Student: The target is the SpoOB alpha-helical domain-containing protein from Thermoanaerobacterium, and the starting binder is a nanobody, numbered sequentially along its chain.

Target: MTKNDEEYLIEYINLKRHEYINDLQVLLGYAQLGKTDKIFEYIQKVIDKSNDERTVFNSGMDNIMKYIKNKIEDN

Starting binder: QVQLQESGGGLVQAGGSLRLSCTTSGLTSSIYVLSWFRQAPGEEREFVGAILRVLGTTDYADSVKGRFTISRDNAKNTFYLQMNSLKTEDTAVYYCAANVLYFGGEIRLYEYWGQGTQVTVSS

Here is the predicted structure of the unmutated complex.
Amino acid sequence: MTKNDEEYLIEYINLKRHEYINDLQVLLGYAQLGKTDKIFEYIQKVIDKSNDERTVFNSGMDNIMKYIKNKIEDN
Amino acid sequence: QVQLQESGGGLVQAGGSLRLSCTTSGLTSSIYVLSWFRQAPGEEREFVGAILRVLGTTDYADSVKGRFTISRDNAKNTFYLQMNSLKTEDTAVYYCAANVLYFGGEIRLYEYWGQGTQVTVSS
Repeated sequence: MTKNDEEYLIEYINLKRHEYINDLQVLLGYAQLGKTDKIFEYIQKVIDKSNDERTVFNSGMDNIMKYIKNKIEDN
Repeated sequence: QVQLQESGGGLVQAGGSLRLSCTTSGLTSSIYVLSWFRQAPGEEREFVGAILRVLGTTDYADSVKGRFTISRDNAKNTFYLQMNSLKTEDTAVYYCAANVLYFGGEIRLYEYWGQGTQVTVSS
């Protein structure tokens, strides 16, 4: 039986919640170790990822669902 | 709550090797840094090295770079300190520590410590 779109969306929300916490933990870890240049580099990576996803989420529901399904399956 | 238990300490001759283990339990996904510290008698506790939980990136004190390596086994909730080319000045009680971030209500930063394991390096 195949997963429906609502199940994919719920899984994606949970995946993003986990990614958000992981990003904060990376930044805290670099701060704890005094790695300021790594903090700036990592924030830039997070911003770039966010901008790429914004482009996808502006491109119509079919493209959005394809992206979400691929991201969950590649996880 | 996070609990830490060190093991693997003992007596070793200078030039030898020893591997310490630190087993973690409790809310381990809230740990963002795992660290090793050491303390010789009459001295302040000294940073040895650390591993970032998410990325696995390591950092070491200058005094141990090239001789000590931190690694982990996530399936066992254990991280390790491999100590090579040991010197008498490495003699100390070794502690593992975890820095933990809780998000409930006000953001809370905690530091948890093991009880320590003795490493003695004889000449």

How does it sit?

Tutor: Mostly against a helical stretch of the target. In CDR1, Y32 lies across target Q25, L28 and G29. CDR2 covers target V26, Y30 and L33, and D59 forms a salt bridge with target K35. CDR3 reaches target I21, L24 and L28. All structures and outcomes here are computed, not measured, and real binding may differ.

Student: Each step mutates the parent, the best binder so far. Should S to W at position 29, A to F at 50, V to F at 54 and L to F at 55 weaken predicted binding?

Tutor: Yes, greatly, and no reliable pose emerges. The parent's V54 and L55 fit around target V26, and S29 makes a backbone hydrogen bond to target Q25. Four new aromatic rings may overcrowd this face.

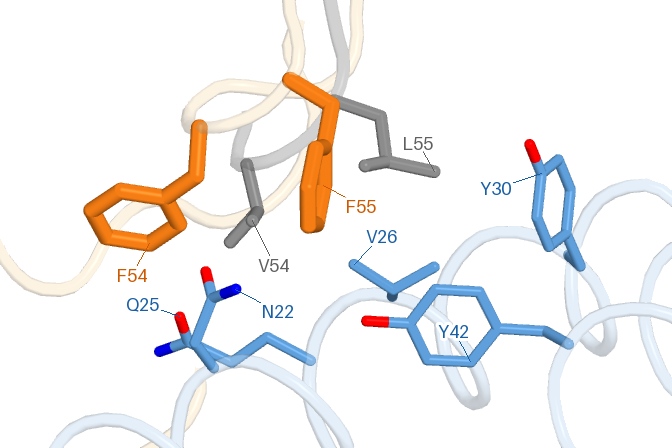
V to F at 54 and L to F at 55 near target N22, V26 and Y30, with old side chains gray, new ones orange and target residues blue. Only one of the repeated predictions is pictured each time, with dashes for its possible hydrogen bonds; the text counts only contacts that most of the models share.

Student: L to I at position 52, L to I at 55 and T to W at 57: gain, loss or wash?

Tutor: A large predicted gain, making this the parent. Binder T57 only grazes target Y30, whereas W57 spreads over target Y30, L33, K35 and K38. I52 adds target V26, I55 gives up target Y42, and binder Y32 gains a hydrogen bond to target Q32. Fuller coverage of a hydrophobic patch plausibly helps, though the mutations share the credit.

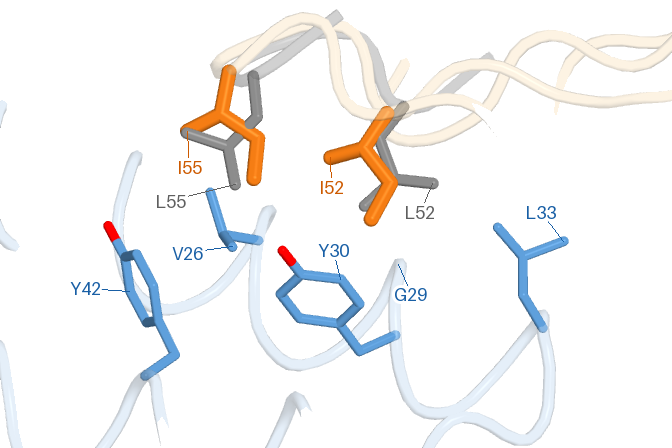
L to I at 52 and 55, beside target V26, Y30, L33 and Y42.

Student: What is the expected effect of W to A at position 57, N to H at 99 and F to W at 103?

Tutor: Little change is expected, so the parent stays. Binder A57 keeps only target Y30, H99 adds a hydrogen bond to target Q32, and W103 still meets target I21. Either the new bond offsets the lost packing, or W57 matters less than its reach suggests.

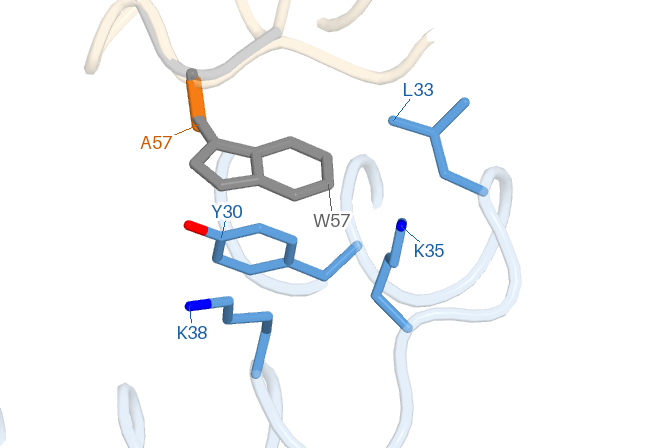
W to A at 57, with target Y30, L33, K35 and K38.

Student: Which way does predicted affinity move with I to L at position 55, W to I at 57 and F to L at 103?

Tutor: Downward, and the parent stays. Binder L55 and L103 keep their positions' contacts, but I57 hardly reaches target Y30. Binder V33 and A50 also lose target L33, and I52 loses target V26. Thinner packing, with no new hydrogen bond to compensate, may explain it.

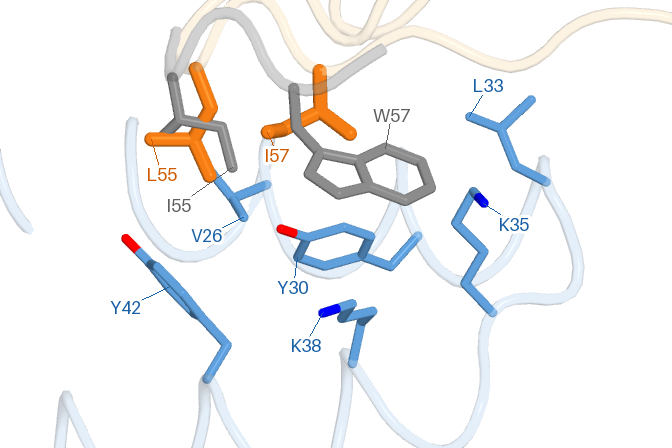
W to I at 57 and I to L at 55, near target V26, Y30, L33 and K35.

Student: With S to L at position 30, R to Y at 53 and D to Y at 59, does the binder hold on more tightly?

Tutor: Seemingly not; its predicted grip is far looser, with no dependable pose. In the parent, R53 hydrogen-bonds to target Q25 and D59 pairs with target K35. Tyrosine replaces neither charge, which probably matters more than changing the marginal S30.

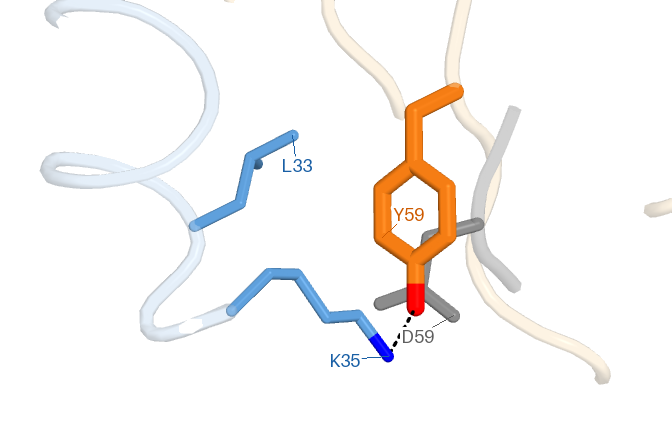
D to Y at 59, beside target L33 and K35.

Student: Should N to S at position 99, Y to L at 102, F to L at 103 and L to T at 109 bind worse than the parent?

Tutor: No, it is predicted to bind better and becomes the parent. Binder S99 hydrogen-bonds to target Q32, where N99 only rests against it. T109 now packs there too, and I107 picks up target L28. Neither L102 nor L103 makes lasting contact, so touching target I21 looks dispensable. Small polar side chains seem to suit the glutamine's amide, though no mutation is isolated.

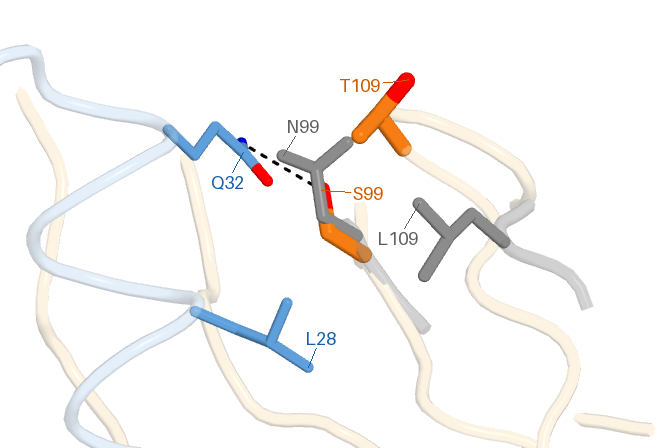
N to S at 99 and L to T at 109, with target L28 and Q32.

Student: S to P at position 29, S to Y at 30 and V to F at 33: gain, loss or wash?

Tutor: A large predicted loss. Binder P29 loses the backbone hydrogen bond to target Q25, and position 30 remains marginal. F33 touches more of the target, adding Q32 and L33, but binder Y32 and A50 lose their packing on those residues. The ring may be displacing its neighbors.

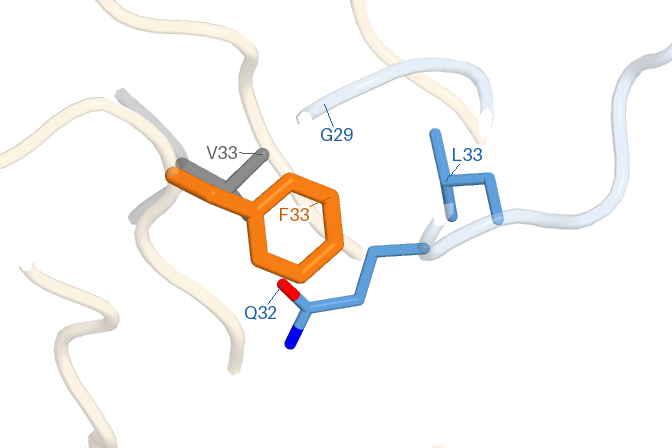
V to F at 33, against target G29, Q32 and L33.

Student: What should I expect from Y to V at position 32, A to V at 50, I to R at 55 and I to F at 107?

Tutor: Much weaker predicted binding, without a trustworthy pose. The parent's Y32 spans target Q25, L28, G29 and Q32, which valine probably cannot. Arginine brings charge to target V26, while the larger residues at 50 and 107 may crowd target L33 and L28.

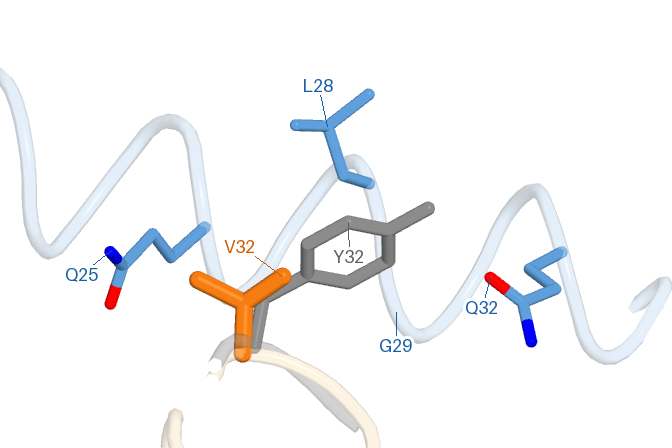
Y to V at 32, laid onto the parent's pose, with target Q25, L28, G29 and Q32.

Student: Where does predicted affinity go with I to L at position 31, Y to L at 32 and S to N at 99?

Tutor: Sharply downward. Binder L31 makes no lasting contact, and L32 keeps target Q25 and L28 but loses G29 and Q32. The hydrogen bonds to target Q32 from positions 32 and 99 both disappear, as does T109's packing, suggesting that this glutamine is an anchor.

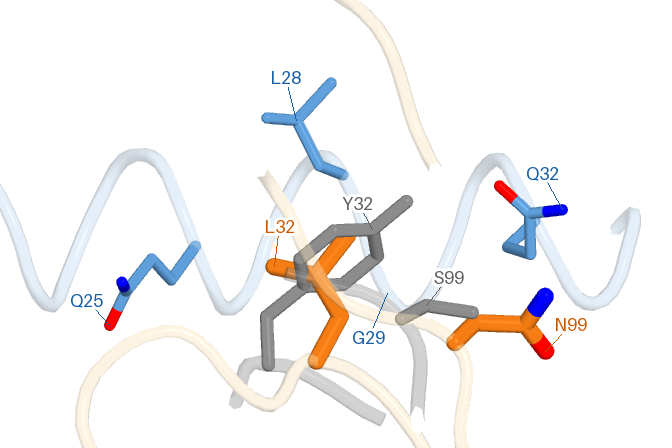
Y to L at 32 and S to N at 99, near target Q25, L28, G29 and Q32.

Student: Is the grip tighter with S to I at position 29, S to G at 35, D to G at 59 and S to D at 99?

Tutor: It is modelled as much looser, and the placement is uncertain. Glycine at 59 cannot form the salt bridge to target K35, and the parent's hydrogen bonds from S29 and S99 are also at risk. The individual effects cannot be separated.

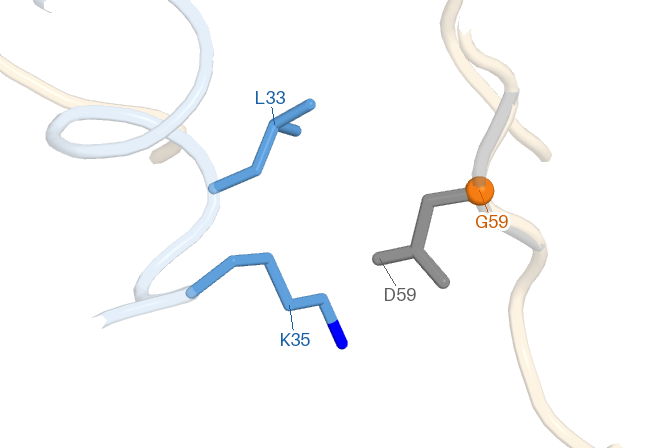
D to G at 59, overlaid on the parent's pose beside target L33 and K35.

Student: Should Y to H at position 32, V to F at 33 and E to G at 106 bind worse?

Tutor: Yes, far worse in the prediction, with no credible pose. The parent's E106 has no steady partner, so suspicion falls on the pair over target G29. Histidine lacks tyrosine's reach, and phenylalanine may be too bulky where glycine lets the helix come close.

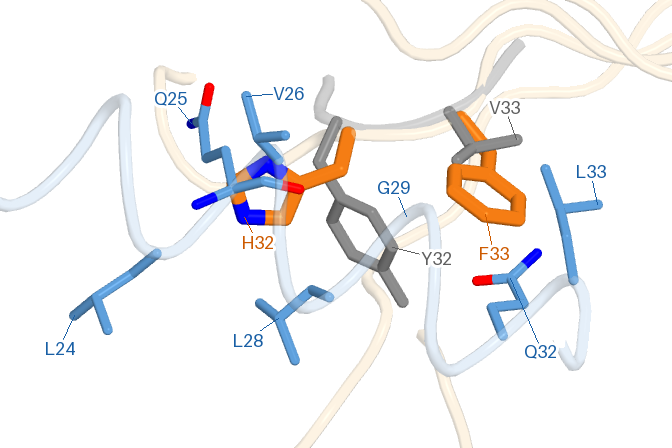
Y to H at 32 and V to F at 33, placed on the parent's pose near target L28, G29 and Q32.

Student: Y to P at position 32, S to I at 35, T to S at 109 and Y to I at 110: gain, loss or wash?

Tutor: A predicted loss. Binder P32 preserves tyrosine's packing partners but not its hydrogen bond to target Q32, and the other mutated positions lose touch with that glutamine. Binder S29 loses its bond to target Q25. A new backbone bond between binder L102 and target Q32 may soften the damage.

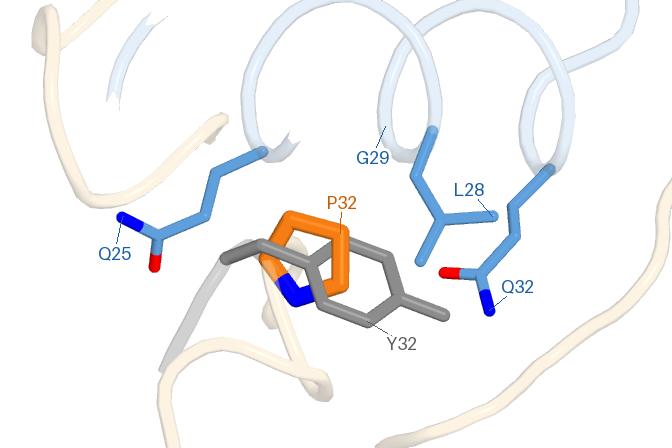
Y to P at 32, facing target Q25, L28, G29 and Q32.

Student: What is the expected effect of A to I at position 50, R to H at 53, T to H at 109 and Y to T at 110?

Tutor: Binding is expected to diminish greatly, and no pose is convincing. The parent's A50 already touches target L33, so isoleucine may not fit. Histidine at 53 may fall short of target Q25, and at 109 may crowd target Q32.

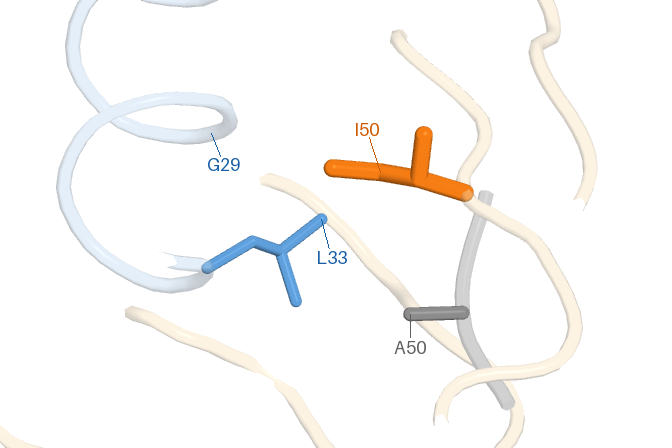
A to I at 50, beside target G29 and L33.

Student: Which direction does predicted affinity take with S to R at position 30, Y to N at 32, V to L at 33 and A to L at 50?

Tutor: Steeply downward, with the pose unresolved. Asparagine offers little of tyrosine's broad surface, while the leucines enlarge residues already against target G29 and L33. Both could spoil a close fit.

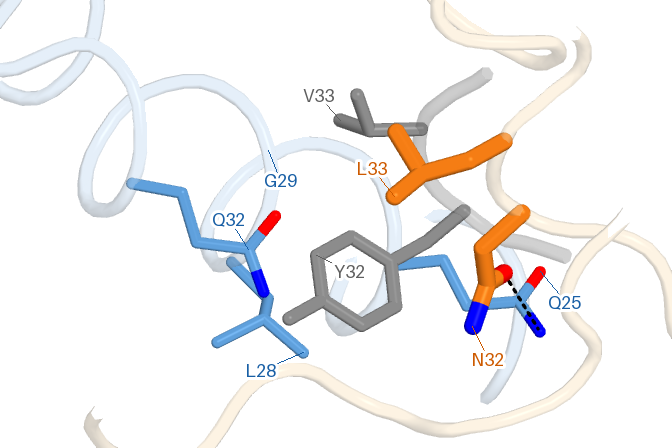
Y to N at 32 and V to L at 33, superimposed on the parent's pose near target Q25, G29 and Q32.

Student: Does the binder hold tighter with S to G at position 29, S to D at 30, I to R at 55 and S to R at 99?

Tutor: No, its predicted hold is far weaker. Position 29 loses its bond to target Q25. Binder R55 trades target Y30 for Y42 and approaches target K45, where like charges probably repel. R99 still hydrogen-bonds to target Q32, but binder F47, I107 and T109 lose their packing.

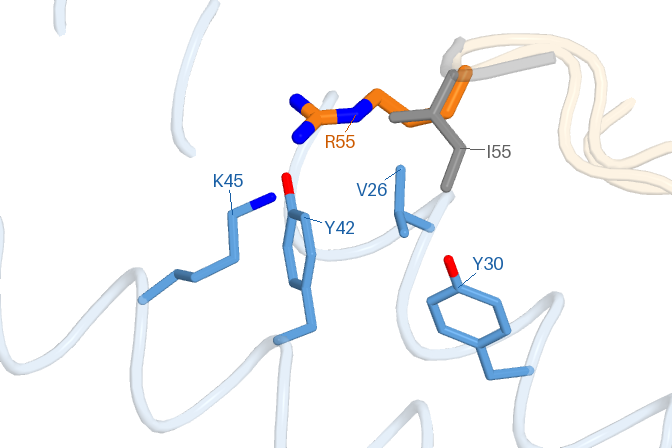
I to R at 55, among target V26, Y30, Y42 and K45.

Student: Should A to R at position 50, R to K at 53, V to Y at 54 and I to V at 107 bind worse?

Tutor: Yes, much worse by prediction, and no pose stands out. Arginine puts bulk and charge beside target L33, and tyrosine may overfill the space by target N22 and V26. Lysine keeps the charge at 53, but perhaps not the bond to target Q25.

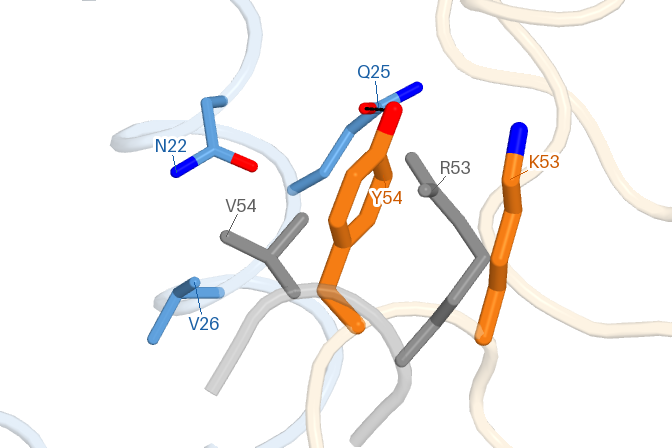
V to Y at 54 and R to K at 53, near target N22, Q25 and V26.

Student: S to N at position 29, Y to F at 32 and D to I at 59: gain, loss or wash?

Tutor: A large predicted loss, and the pose shifts. Binder N29 keeps the backbone bond to target Q25. F32, lacking the hydroxyl, loses the hydrogen bond to target Q32 and the packing on Q25, while I59 abandons target K35. Those polar links may hold the binder in register.

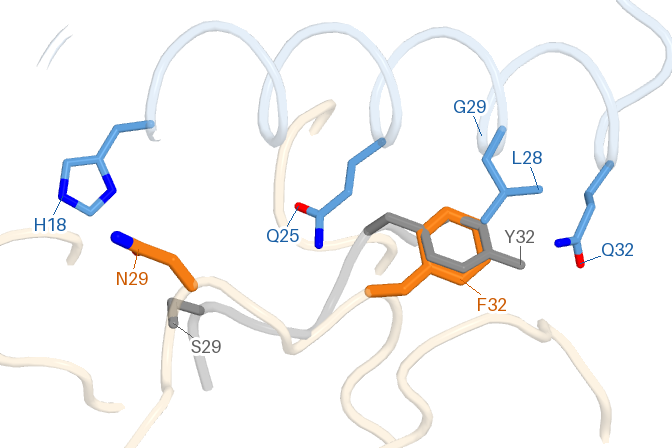
Y to F at 32 and S to N at 29, with target Q25, L28 and Q32.

Student: Which design comes out best?

Tutor: The one from step six, carrying I52, I55, W57, S99, L102, L103 and T109. It is predicted to bind far better than the start, with moderate confidence in its interface.

Final binder: QVQLQESGGGLVQAGGSLRLSCTTSGLTSSIYVLSWFRQAPGEEREFVGAIIRVIGWTDYADSVKGRFTISRDNAKNTFYLQMNSLKTEDTAVYYCAASVLLLGGEIRTYEYWGQGTQVTVSS

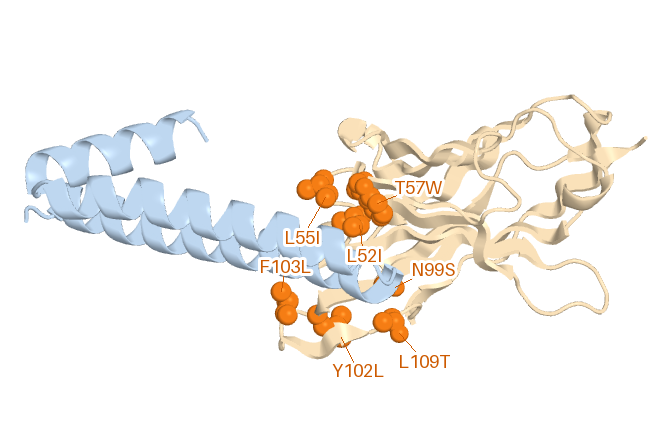
The final complex, with the target pale blue, the binder pale orange and side chains that differ from the start as orange spheres.

Student: So what does this target want?

Tutor: The predictions favor hydrophobic coverage of target V26, Y30 and L33 by binder I52, V54, I55 and W57, although alanine at 57 is tolerated in one combination. They favor tyrosine at 32, lying across the helix and bonding to target Q32, with small polar S99 and T109 alongside. Binder S29 and R53 hydrogen-bond to target Q25, acidic D59 pairs with target K35, and L101 and I107 cover target L28.

They disfavor larger residues at binder positions 33, 50 and 54, positive charge at 55, and replacing Y32, R53 or D59. Since mutations always come in groups, these preferences remain inferences.